# Designing a nanobody against a cold shock domain protein

The target is a cold shock domain-containing protein from Actinomycetes, possibly a single domain of it. Every structure and binding effect described here is computed rather than measured.

Target sequence: MTRGIVKFWKAEKGWGAISSAALPPGRDAFGHVSEVVATGYRTLEEGDEVEFDLVEQKQDSFDYVALDIRKL

Starting nanobody: QVQLVETGGGLVQAGGSLRLSCATSGFTSGFIYAGWYRQAPGKERELVASISMNGFISYADSVKGRFTISRDNAKNTISLEMNSLKPDDTAVYYCNIDLAANYEADNWGQGTQVTVSS

Backbone model:
């Protein structure tokens, strides 16, 4: 599990960026609402501390993807 | 500056089909999210279909089973295939795209008219 901070979150579109010391400088992980693990209302906000599984995925926009995102 | 161009609108009889396309000069910077929206006269703009870079797709209940959103990576386009069209689908259709180069910007196309006659 990797820890990070939600850099921003577009709630109406269901995606955002997560920063982490585990990532190279200037790189963020892509977060999607479908990966957020919650017992209630599923959402994140800028500044939330999260724990997630980090996956490196060489794609168009983000090289890193956050899976199983848990708000701490 | 990113430019979005919608094409494929027009007049069609109920039960017919149309394919909308949204092309962008900015796809070289990476696609994150795309949505097709529509606005009928006197109504608020509503989300019809969306697709995210992780492959997650969402549809409005009113169009499920009839509309299909897709991404063509080779052509840098987002398409909306519309089948079994109804008069209630009549609206101006807009695309909205988030791109890596400026994912905080709100990028909209000019819209394309879809008119479904009975």
């Amino acid at each position: 599990m990797t820890r990070g901070i939600v850099k921003f979150w577009k709630a109406e579109k269901g995606w955002g960026a997560i920063s982490s010391a585990a990532l190279p400088p200037g790189r963020d992980a892509f977060g999607h609402v479908s990966e957020v693990v919650a017992t209630g209302y599923r959402t994140l906000e800028e500044g939330d501390e999260v724990e997630f599984d980090l996956v490196e995925q060489k794609q168009d926009s983000f090289d890193y993807v956050a899976l199983d995102i848990r708000k701490l | 500056q990113v430019q979005l161009v919608e094409t494929g609108g027009g007049l069609v009889q109920a039960g017919g089909s149309l394919r909308l396309s949204c092309a962008t000069s900015g796809f070289t910077s990476g696609f994150i999210y795309a949505g097709w929206y529509r606005q009928a006269p006197g109504k608020e703009r509503e989300l019809v279909a969306s697709i995210s870079m992780n492959g997650f797709i969402s549809y409005a209940d009113s169009v499920k089973g009839r509309f299909t959103i897709s991404r063509d990576n080779a052509k840098n386009t987002i398409s909306l295939e519309m089948n079994s069209l109804k008069p209630d689908d009549t609206a101006v259709y807009y695309c909205n795209i988030d791109l890596a180069a400026n994912y905080e910007a709100d990028n909209w196309g000019q819209g394309t008219q879809v008119t479904v006659s009975s």

Residues are numbered sequentially along each chain, without an antibody numbering scheme. Replacements are always in the binder.

The starting design uses all three binding loops, or CDRs. In CDR1, Ile32 lies against target Trp15, Phe30 and Phe62. CDR2 reaches target Phe30 and His32. In CDR3, Asp98 forms salt bridges with target Lys10 and Lys13, while Tyr103 rests on target Phe8 and Trp15.

## Design 1: Gly30→Leu and Phe56→Met

What do these replacements do to affinity?

Prediction: They lower it.

Met56 in CDR2 keeps phenylalanine's contact with target His32 and adds target Ser34. In CDR1, however, Leu30 and Phe31 lose their backbone hydrogen bonds to target Ser61. The loop may need glycine's flexibility to make them.

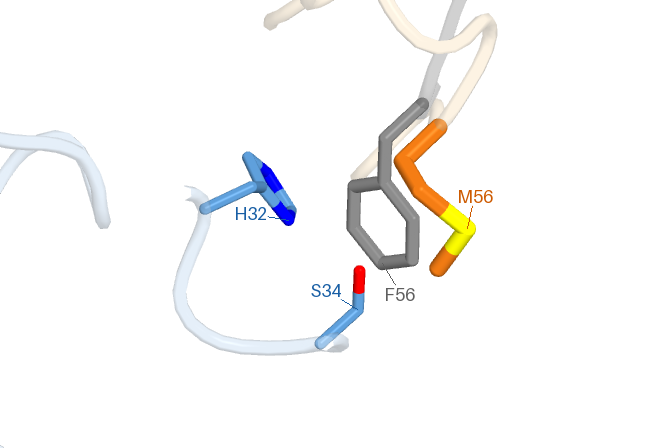
Phe56→Met beside target His32 and Ser34, with the old side chain gray, the new one orange and target residues blue. The close-ups each come from a single predicted structure, whose polar contacts are dashed; a bond that most other predictions lack is treated as absent in the text.

## Design 2: Tyr33→Trp and Asp98→Glu

With these replacements, how would the binder fare against the best design so far?

Prediction: Likely far worse.

No reliable pose emerges. Tyr33 in CDR1 and Asp98 in CDR3 both normally touch target Lys13 and Trp15. Glutamate preserves the charge, but two larger side chains may crowd this shared site.

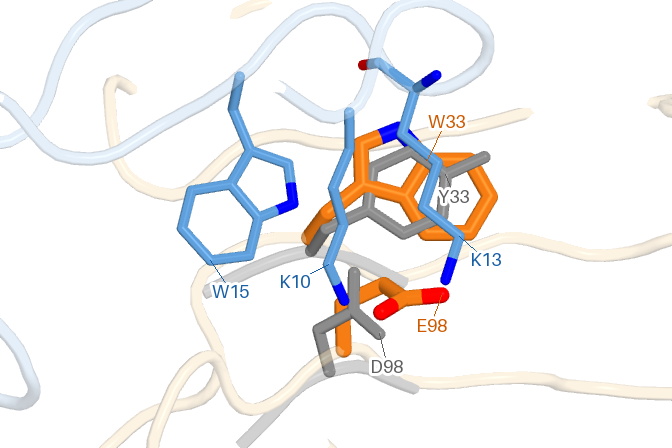
Asp98→Glu and Tyr33→Trp laid onto the earlier pose, with target Lys10, Lys13 and Trp15.

## Design 3: Ser52→Asn and Glu104→Asp

Where does this design land relative to the best design so far?

Prediction: Below it.

Ser52 in CDR2 hydrogen-bonds to target His32, while Glu104 in CDR3 only grazes target Lys10. The variant's placement is uncertain, so the contacts cannot explain the decline.

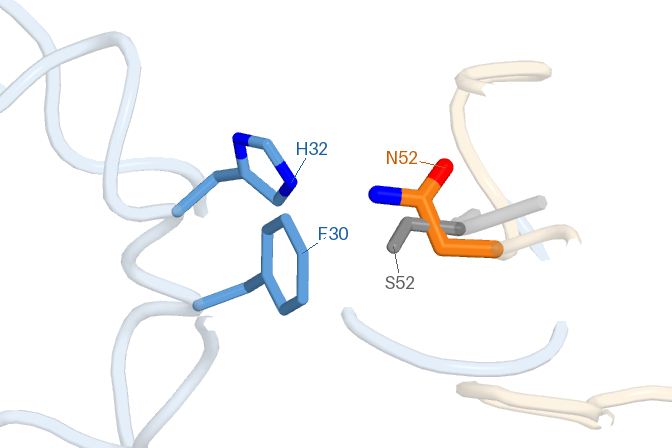
Ser52→Asn near target Phe30 and His32.

## Design 4: Ile32→Val and Phe56→Tyr

Keep this pair, cut it, or stay indifferent?

Prediction: Keep it; binding improves.

The smaller Val32 retains isoleucine's contacts with target Trp15, Phe30 and Phe62. Tyr56 stays on target His32 and also reaches target Ser34, and binder Ala100 gains contact with target Phe62. The fit may be snugger, though neither replacement can be credited alone. Both carry forward.

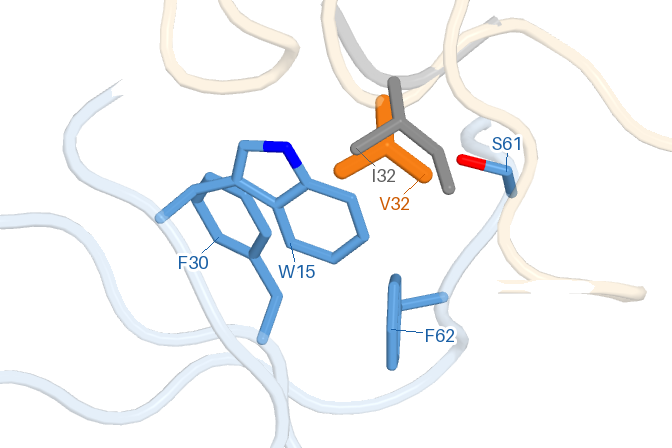
Ile32→Val among target Trp15, Phe30, Ser61 and Phe62.

## Design 5: Tyr56→Ser and Tyr103→Glu

Is this design affinity-enhancing, affinity-reducing or neutral?

Prediction: Strongly affinity-reducing.

Ser56 trades ring packing for a hydrogen bond to target Ser34. Tyr103 in the best design so far lies against target Phe8, Trp15, Ala17 and Phe62, and hydrogen-bonds to target Lys10 and Asp28. Glu103 makes no lasting contact, suggesting that a carboxylate suits this largely aromatic patch poorly.

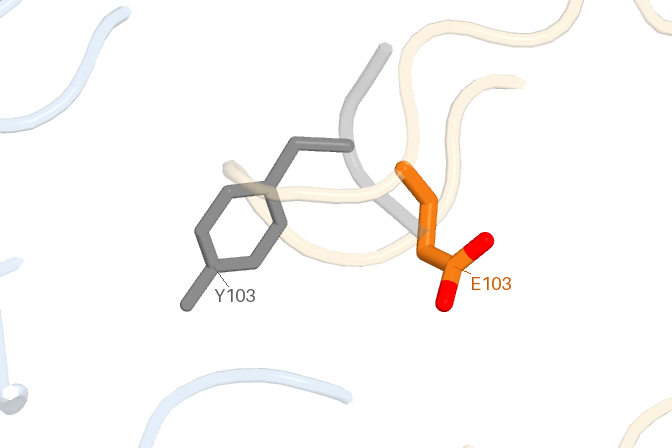
Tyr103→Glu with the old binder laid onto the new pose and no target residue close enough to draw.

## Design 6: Tyr33→Val and Tyr103→Lys

Would these replacements strengthen the binder's grip?

Prediction: No, they weaken it greatly.

Lys103 holds none of tyrosine's contacts, and Val33 touches target Trp15 and Phe30 instead of Lys13 and Trp15. The binder shifts, gaining some contacts but pulling its Val32 away from target Phe62. Removing two rings probably costs more than the new position recovers.

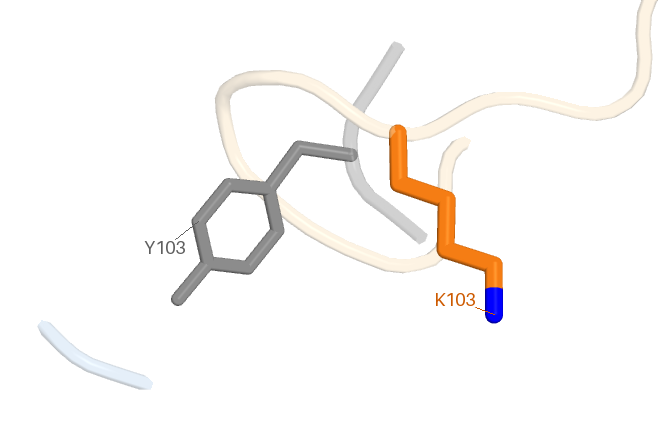
Tyr103→Lys with the old binder laid onto the new pose and no target residue within drawing range.

## Design 7: Val32→Ile and Met53→Glu

How does affinity respond to this pair?

Prediction: It falls sharply.

Ile32 restores the starting residue and keeps the same aromatic partners. In CDR2, Glu53 gives up methionine's packing on target Phe30 and Phe62 for hydrogen bonds to target Asp60 and Ser61. Its charge sits close to that aspartate, so repulsion may contribute in this arrangement. Binder Gly30 also loses its bond to target Ser61.

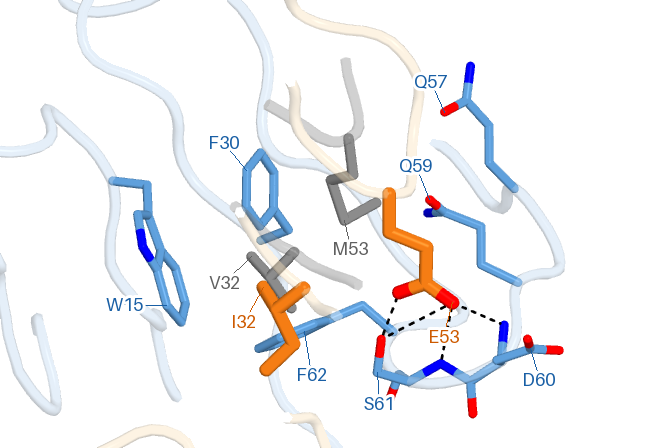
Met53→Glu and Val32→Ile with target Trp15, Phe30, Asp60, Ser61 and Phe62.

## Design 8: Phe31→Asn and Tyr103→Val

How would a binder carrying these compare with the best design so far?

Prediction: Likely much worse.

The binder finds no dependable placement. Phe31 in CDR1 bonds to target Ser61 through its backbone, which asparagine could also do. Valine lacks Tyr103's broad ring and hydroxyl, a plausible but unconfirmed cause.

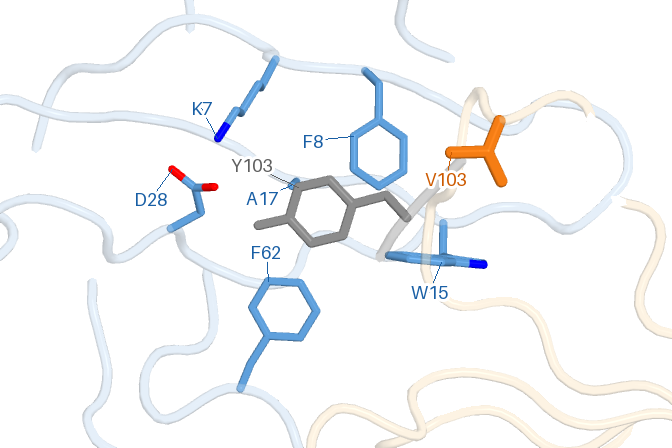
Tyr103→Val laid onto the earlier pose, near target Phe8, Trp15, Asp28 and Phe62.

## Design 9: Val32→Pro and Asp98→Asn

Where does this pair place the design?

Prediction: Far below the best design so far.

The pose is unresolved. Asparagine resembles aspartate in size but cannot form its salt bridges to target Lys10 and Lys13. Proline may also distort CDR1 where Val32 meets the target's aromatic rings.

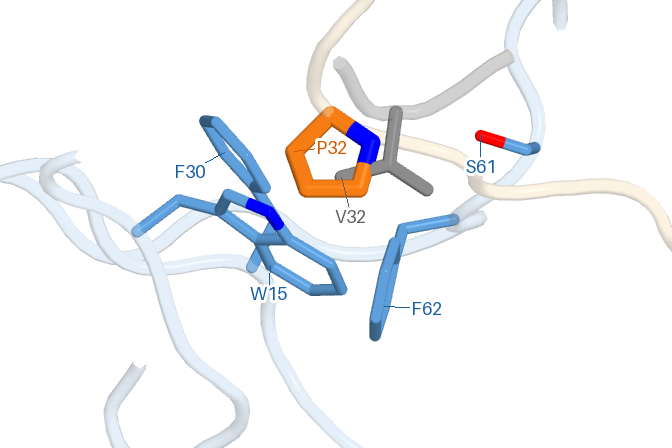
Val32→Pro laid onto the earlier pose, among target Trp15, Phe30 and Phe62.

## Design 10: Ser29→His and Asn54→Phe

What is the call here: keep, cut or indifferent?

Prediction: Keep; binding strengthens.

In CDR2, Asn54 touches target Phe30 and His32 and hydrogen-bonds to target Ser34. Phe54 instead spreads across target Phe30, Gln57, Gln59, Phe62 and Val65, plausibly burying more nonpolar surface. His29 in CDR1, like the serine before it, only brushes the target, although neighboring Gly30 gains a backbone bond to target Asp60. Both replacements carry forward.

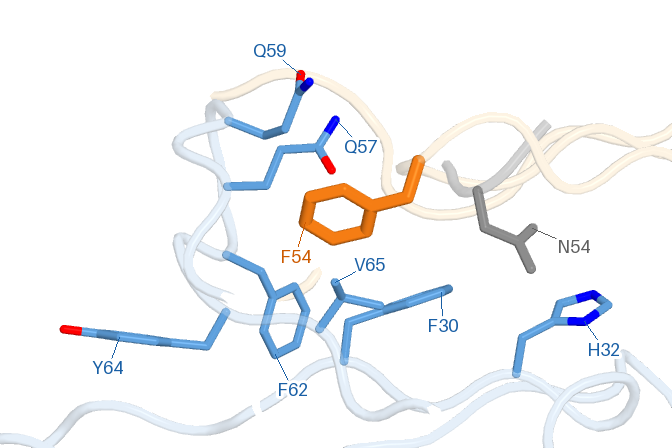
Asn54→Phe with target Phe30, Gln57, Gln59, Phe62 and Val65.

## Design 11: Ala100→Ile and Tyr103→Asn

Does this pair class as affinity-enhancing, affinity-reducing or neutral?

Prediction: Affinity-reducing, by a wide margin.

Ile100 in CDR3 keeps alanine's contact with target Phe62 and adds target Ser61. Asn103 retains the backbone bond to target Lys10 and adds another hydrogen bond there, but loses target Phe8 and Trp15. The polar gain apparently cannot make up for the ring.

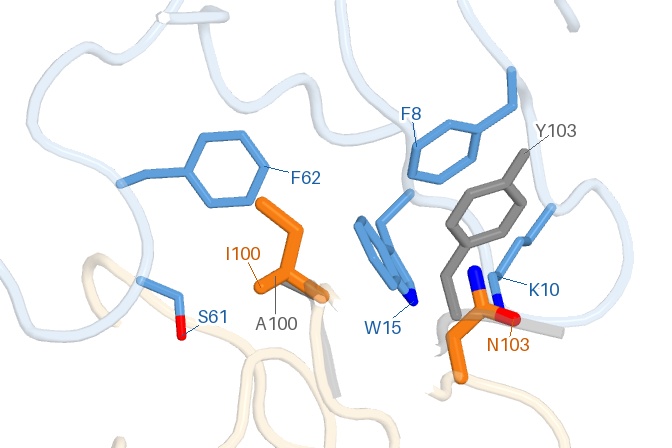
Tyr103→Asn and Ala100→Ile with target Phe8, Lys10, Trp15, Ser61 and Phe62.

## Design 12: Ser52→Lys and Tyr56→Gly

Would this pair tighten the hold on the target?

Prediction: No, it loosens it considerably.

No convincing complex forms. Tyr56 now lies against target Phe30 and His32 and hydrogen-bonds to target Glu35, and glycine has no side chain to do either. A long, charged lysine may also fit badly where Ser52 just skims those two target rings.

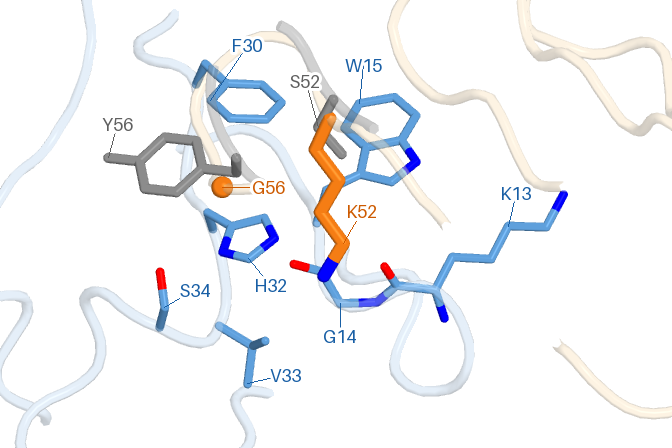
Tyr56→Gly and Ser52→Lys laid onto the earlier pose, near target Trp15, Phe30 and His32.

## Design 13: Gly30→Ser and Asp98→Gly

What happens to affinity with these replacements?

Prediction: It drops steeply.

The binder's position is uncertain. Gly98 removes the carboxylate that pairs with target Lys10 and Lys13, along with the hydrogen bond to target Trp15. Ser30 might also disturb glycine's backbone bonds to target Asp60 and Ser61.

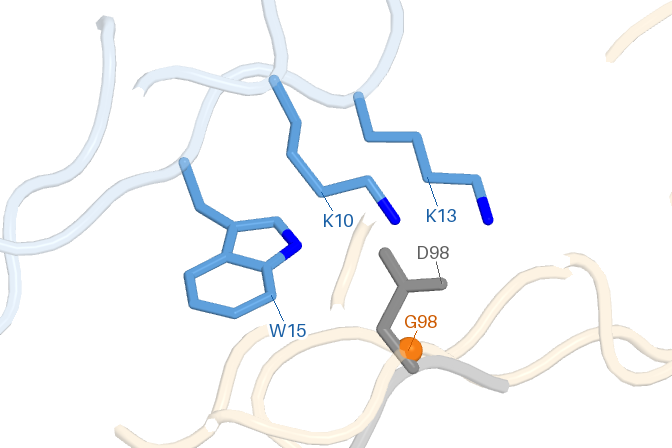
Asp98→Gly laid onto the earlier pose, beside target Lys10, Lys13 and Trp15.

## Design 14: Asn96→Tyr and Tyr103→Ile

How would this binder fare against the best design so far?

Prediction: Likely far worse.

In CDR3, Tyr96 rests against target Lys13 but lacks asparagine's hydrogen bond to it. Ile103 keeps target Phe8 and the backbone bond to target Lys10, yet loses target Trp15. Being hydrophobic may not be enough at position 103.

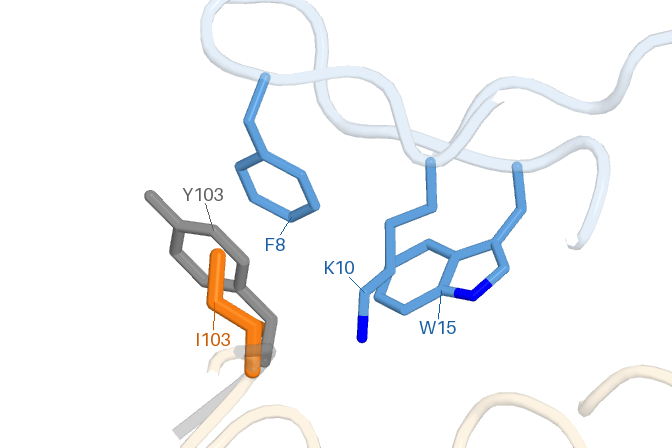
Tyr103→Ile with target Phe8, Lys10 and Trp15.

## Design 15: Tyr33→Asn and Phe54→Glu

Where does this design rank?

Prediction: Well below the best design so far.

There is no trustworthy pose. Asn33 removes the ring against target Lys13 and Trp15, while Glu54 brings charge to the site beside target Phe30, Phe62 and Val65. Either could undermine the packing.

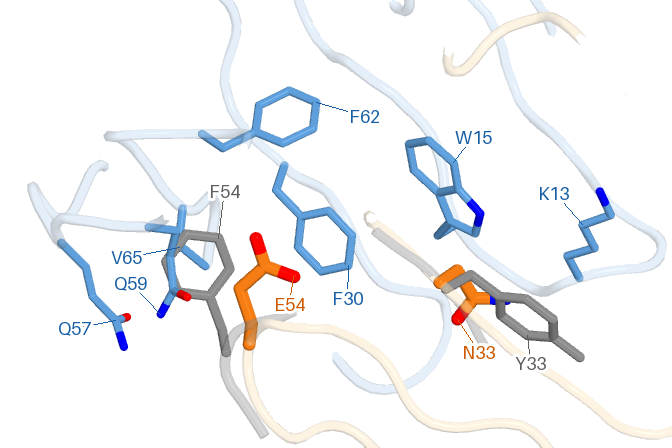
Phe54→Glu and Tyr33→Asn with target Lys13, Trp15, Phe30, Phe62 and Val65.

## Design 16: Tyr33→Phe and Asp98→Gly

Should this pair be kept, cut or treated as indifferent?

Prediction: Cut it; binding worsens greatly.

The binder again has no settled position. Phe33 keeps the ring and loses only a hydroxyl, whereas Gly98 removes two salt bridges. The latter is the likelier cause, though the pair does not separate them.

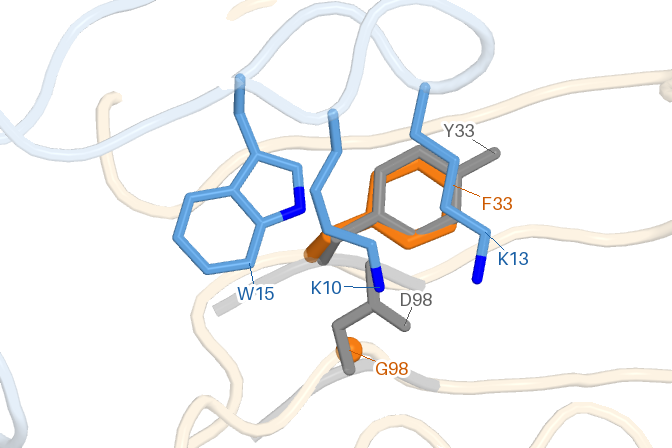
Tyr33→Phe and Asp98→Gly laid onto the earlier pose, with target Lys10, Lys13 and Trp15.

## Design 17: Ser52→Thr and Met53→Glu

Is this pair affinity-enhancing, affinity-reducing or neutral?

Prediction: Affinity-enhancing.

Thr52 rests on target Phe30, which serine only skims. Glu53 trades methionine's packing on target Phe62 for hydrogen bonds to target Ser61 and the backbone of Ser61 and Phe62. Binder Gly30 loses its bond to target Asp60.

Unlike in Design 7, Glu53 shows no close approach to the charge of target Asp60, and Phe54 now covers the aromatic surface. These differences may explain the opposite outcome. Both replacements carry forward.

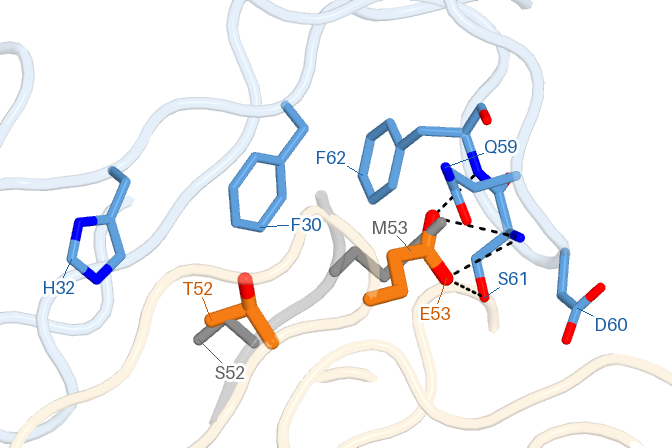
Met53→Glu and Ser52→Thr with target Phe30, Asp60, Ser61 and Phe62.

## The final design

Design 17 is the best overall, with a confidently modelled interface and far better predicted binding than the start. It carries Ser29→His, Ile32→Val, Ser52→Thr, Met53→Glu, Asn54→Phe and Phe56→Tyr.

Final sequence: QVQLVETGGGLVQAGGSLRLSCATSGFTHGFVYAGWYRQAPGKERELVASITEFGYISYADSVKGRFTISRDNAKNTISLEMNSLKPDDTAVYYCNIDLAANYEADNWGQGTQVTVSS

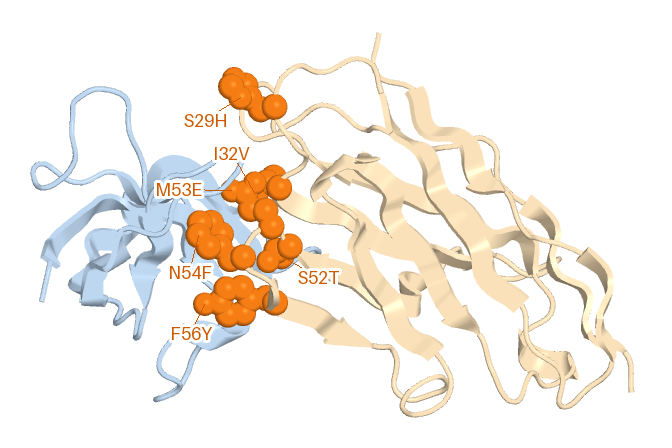
The whole final complex, with the target pale blue, the binder pale orange and side chains that differ from the start as orange spheres.

## What this target wants from a binder

The predictions favor covering the target's exposed aromatic residues, though paired replacements leave each position's share uncertain. Binder Tyr103 covers target Phe8 and Trp15, Tyr33 meets target Lys13 and Trp15, and compact Val32 sits among target Trp15, Phe30 and Phe62. In CDR2, the favored side chains are rings at 54 and 56, with a small threonine at 52.

Around this packing, the predictions favor well-placed polar groups. Binder Asp98 pairs with target Lys10 and Lys13, Asn96 bonds to target Lys13, and Tyr56 bonds to target Glu35. Gly30 and Glu53 hold the target's loop at Ser61, with the glutamate's value apparently depending on its neighbors.

They argue against giving up Tyr103 or Tyr33, neutralizing or lengthening Asp98, adding a side chain at Gly30, stripping the rings from 54 or 56, and placing a negative charge close to target Asp60.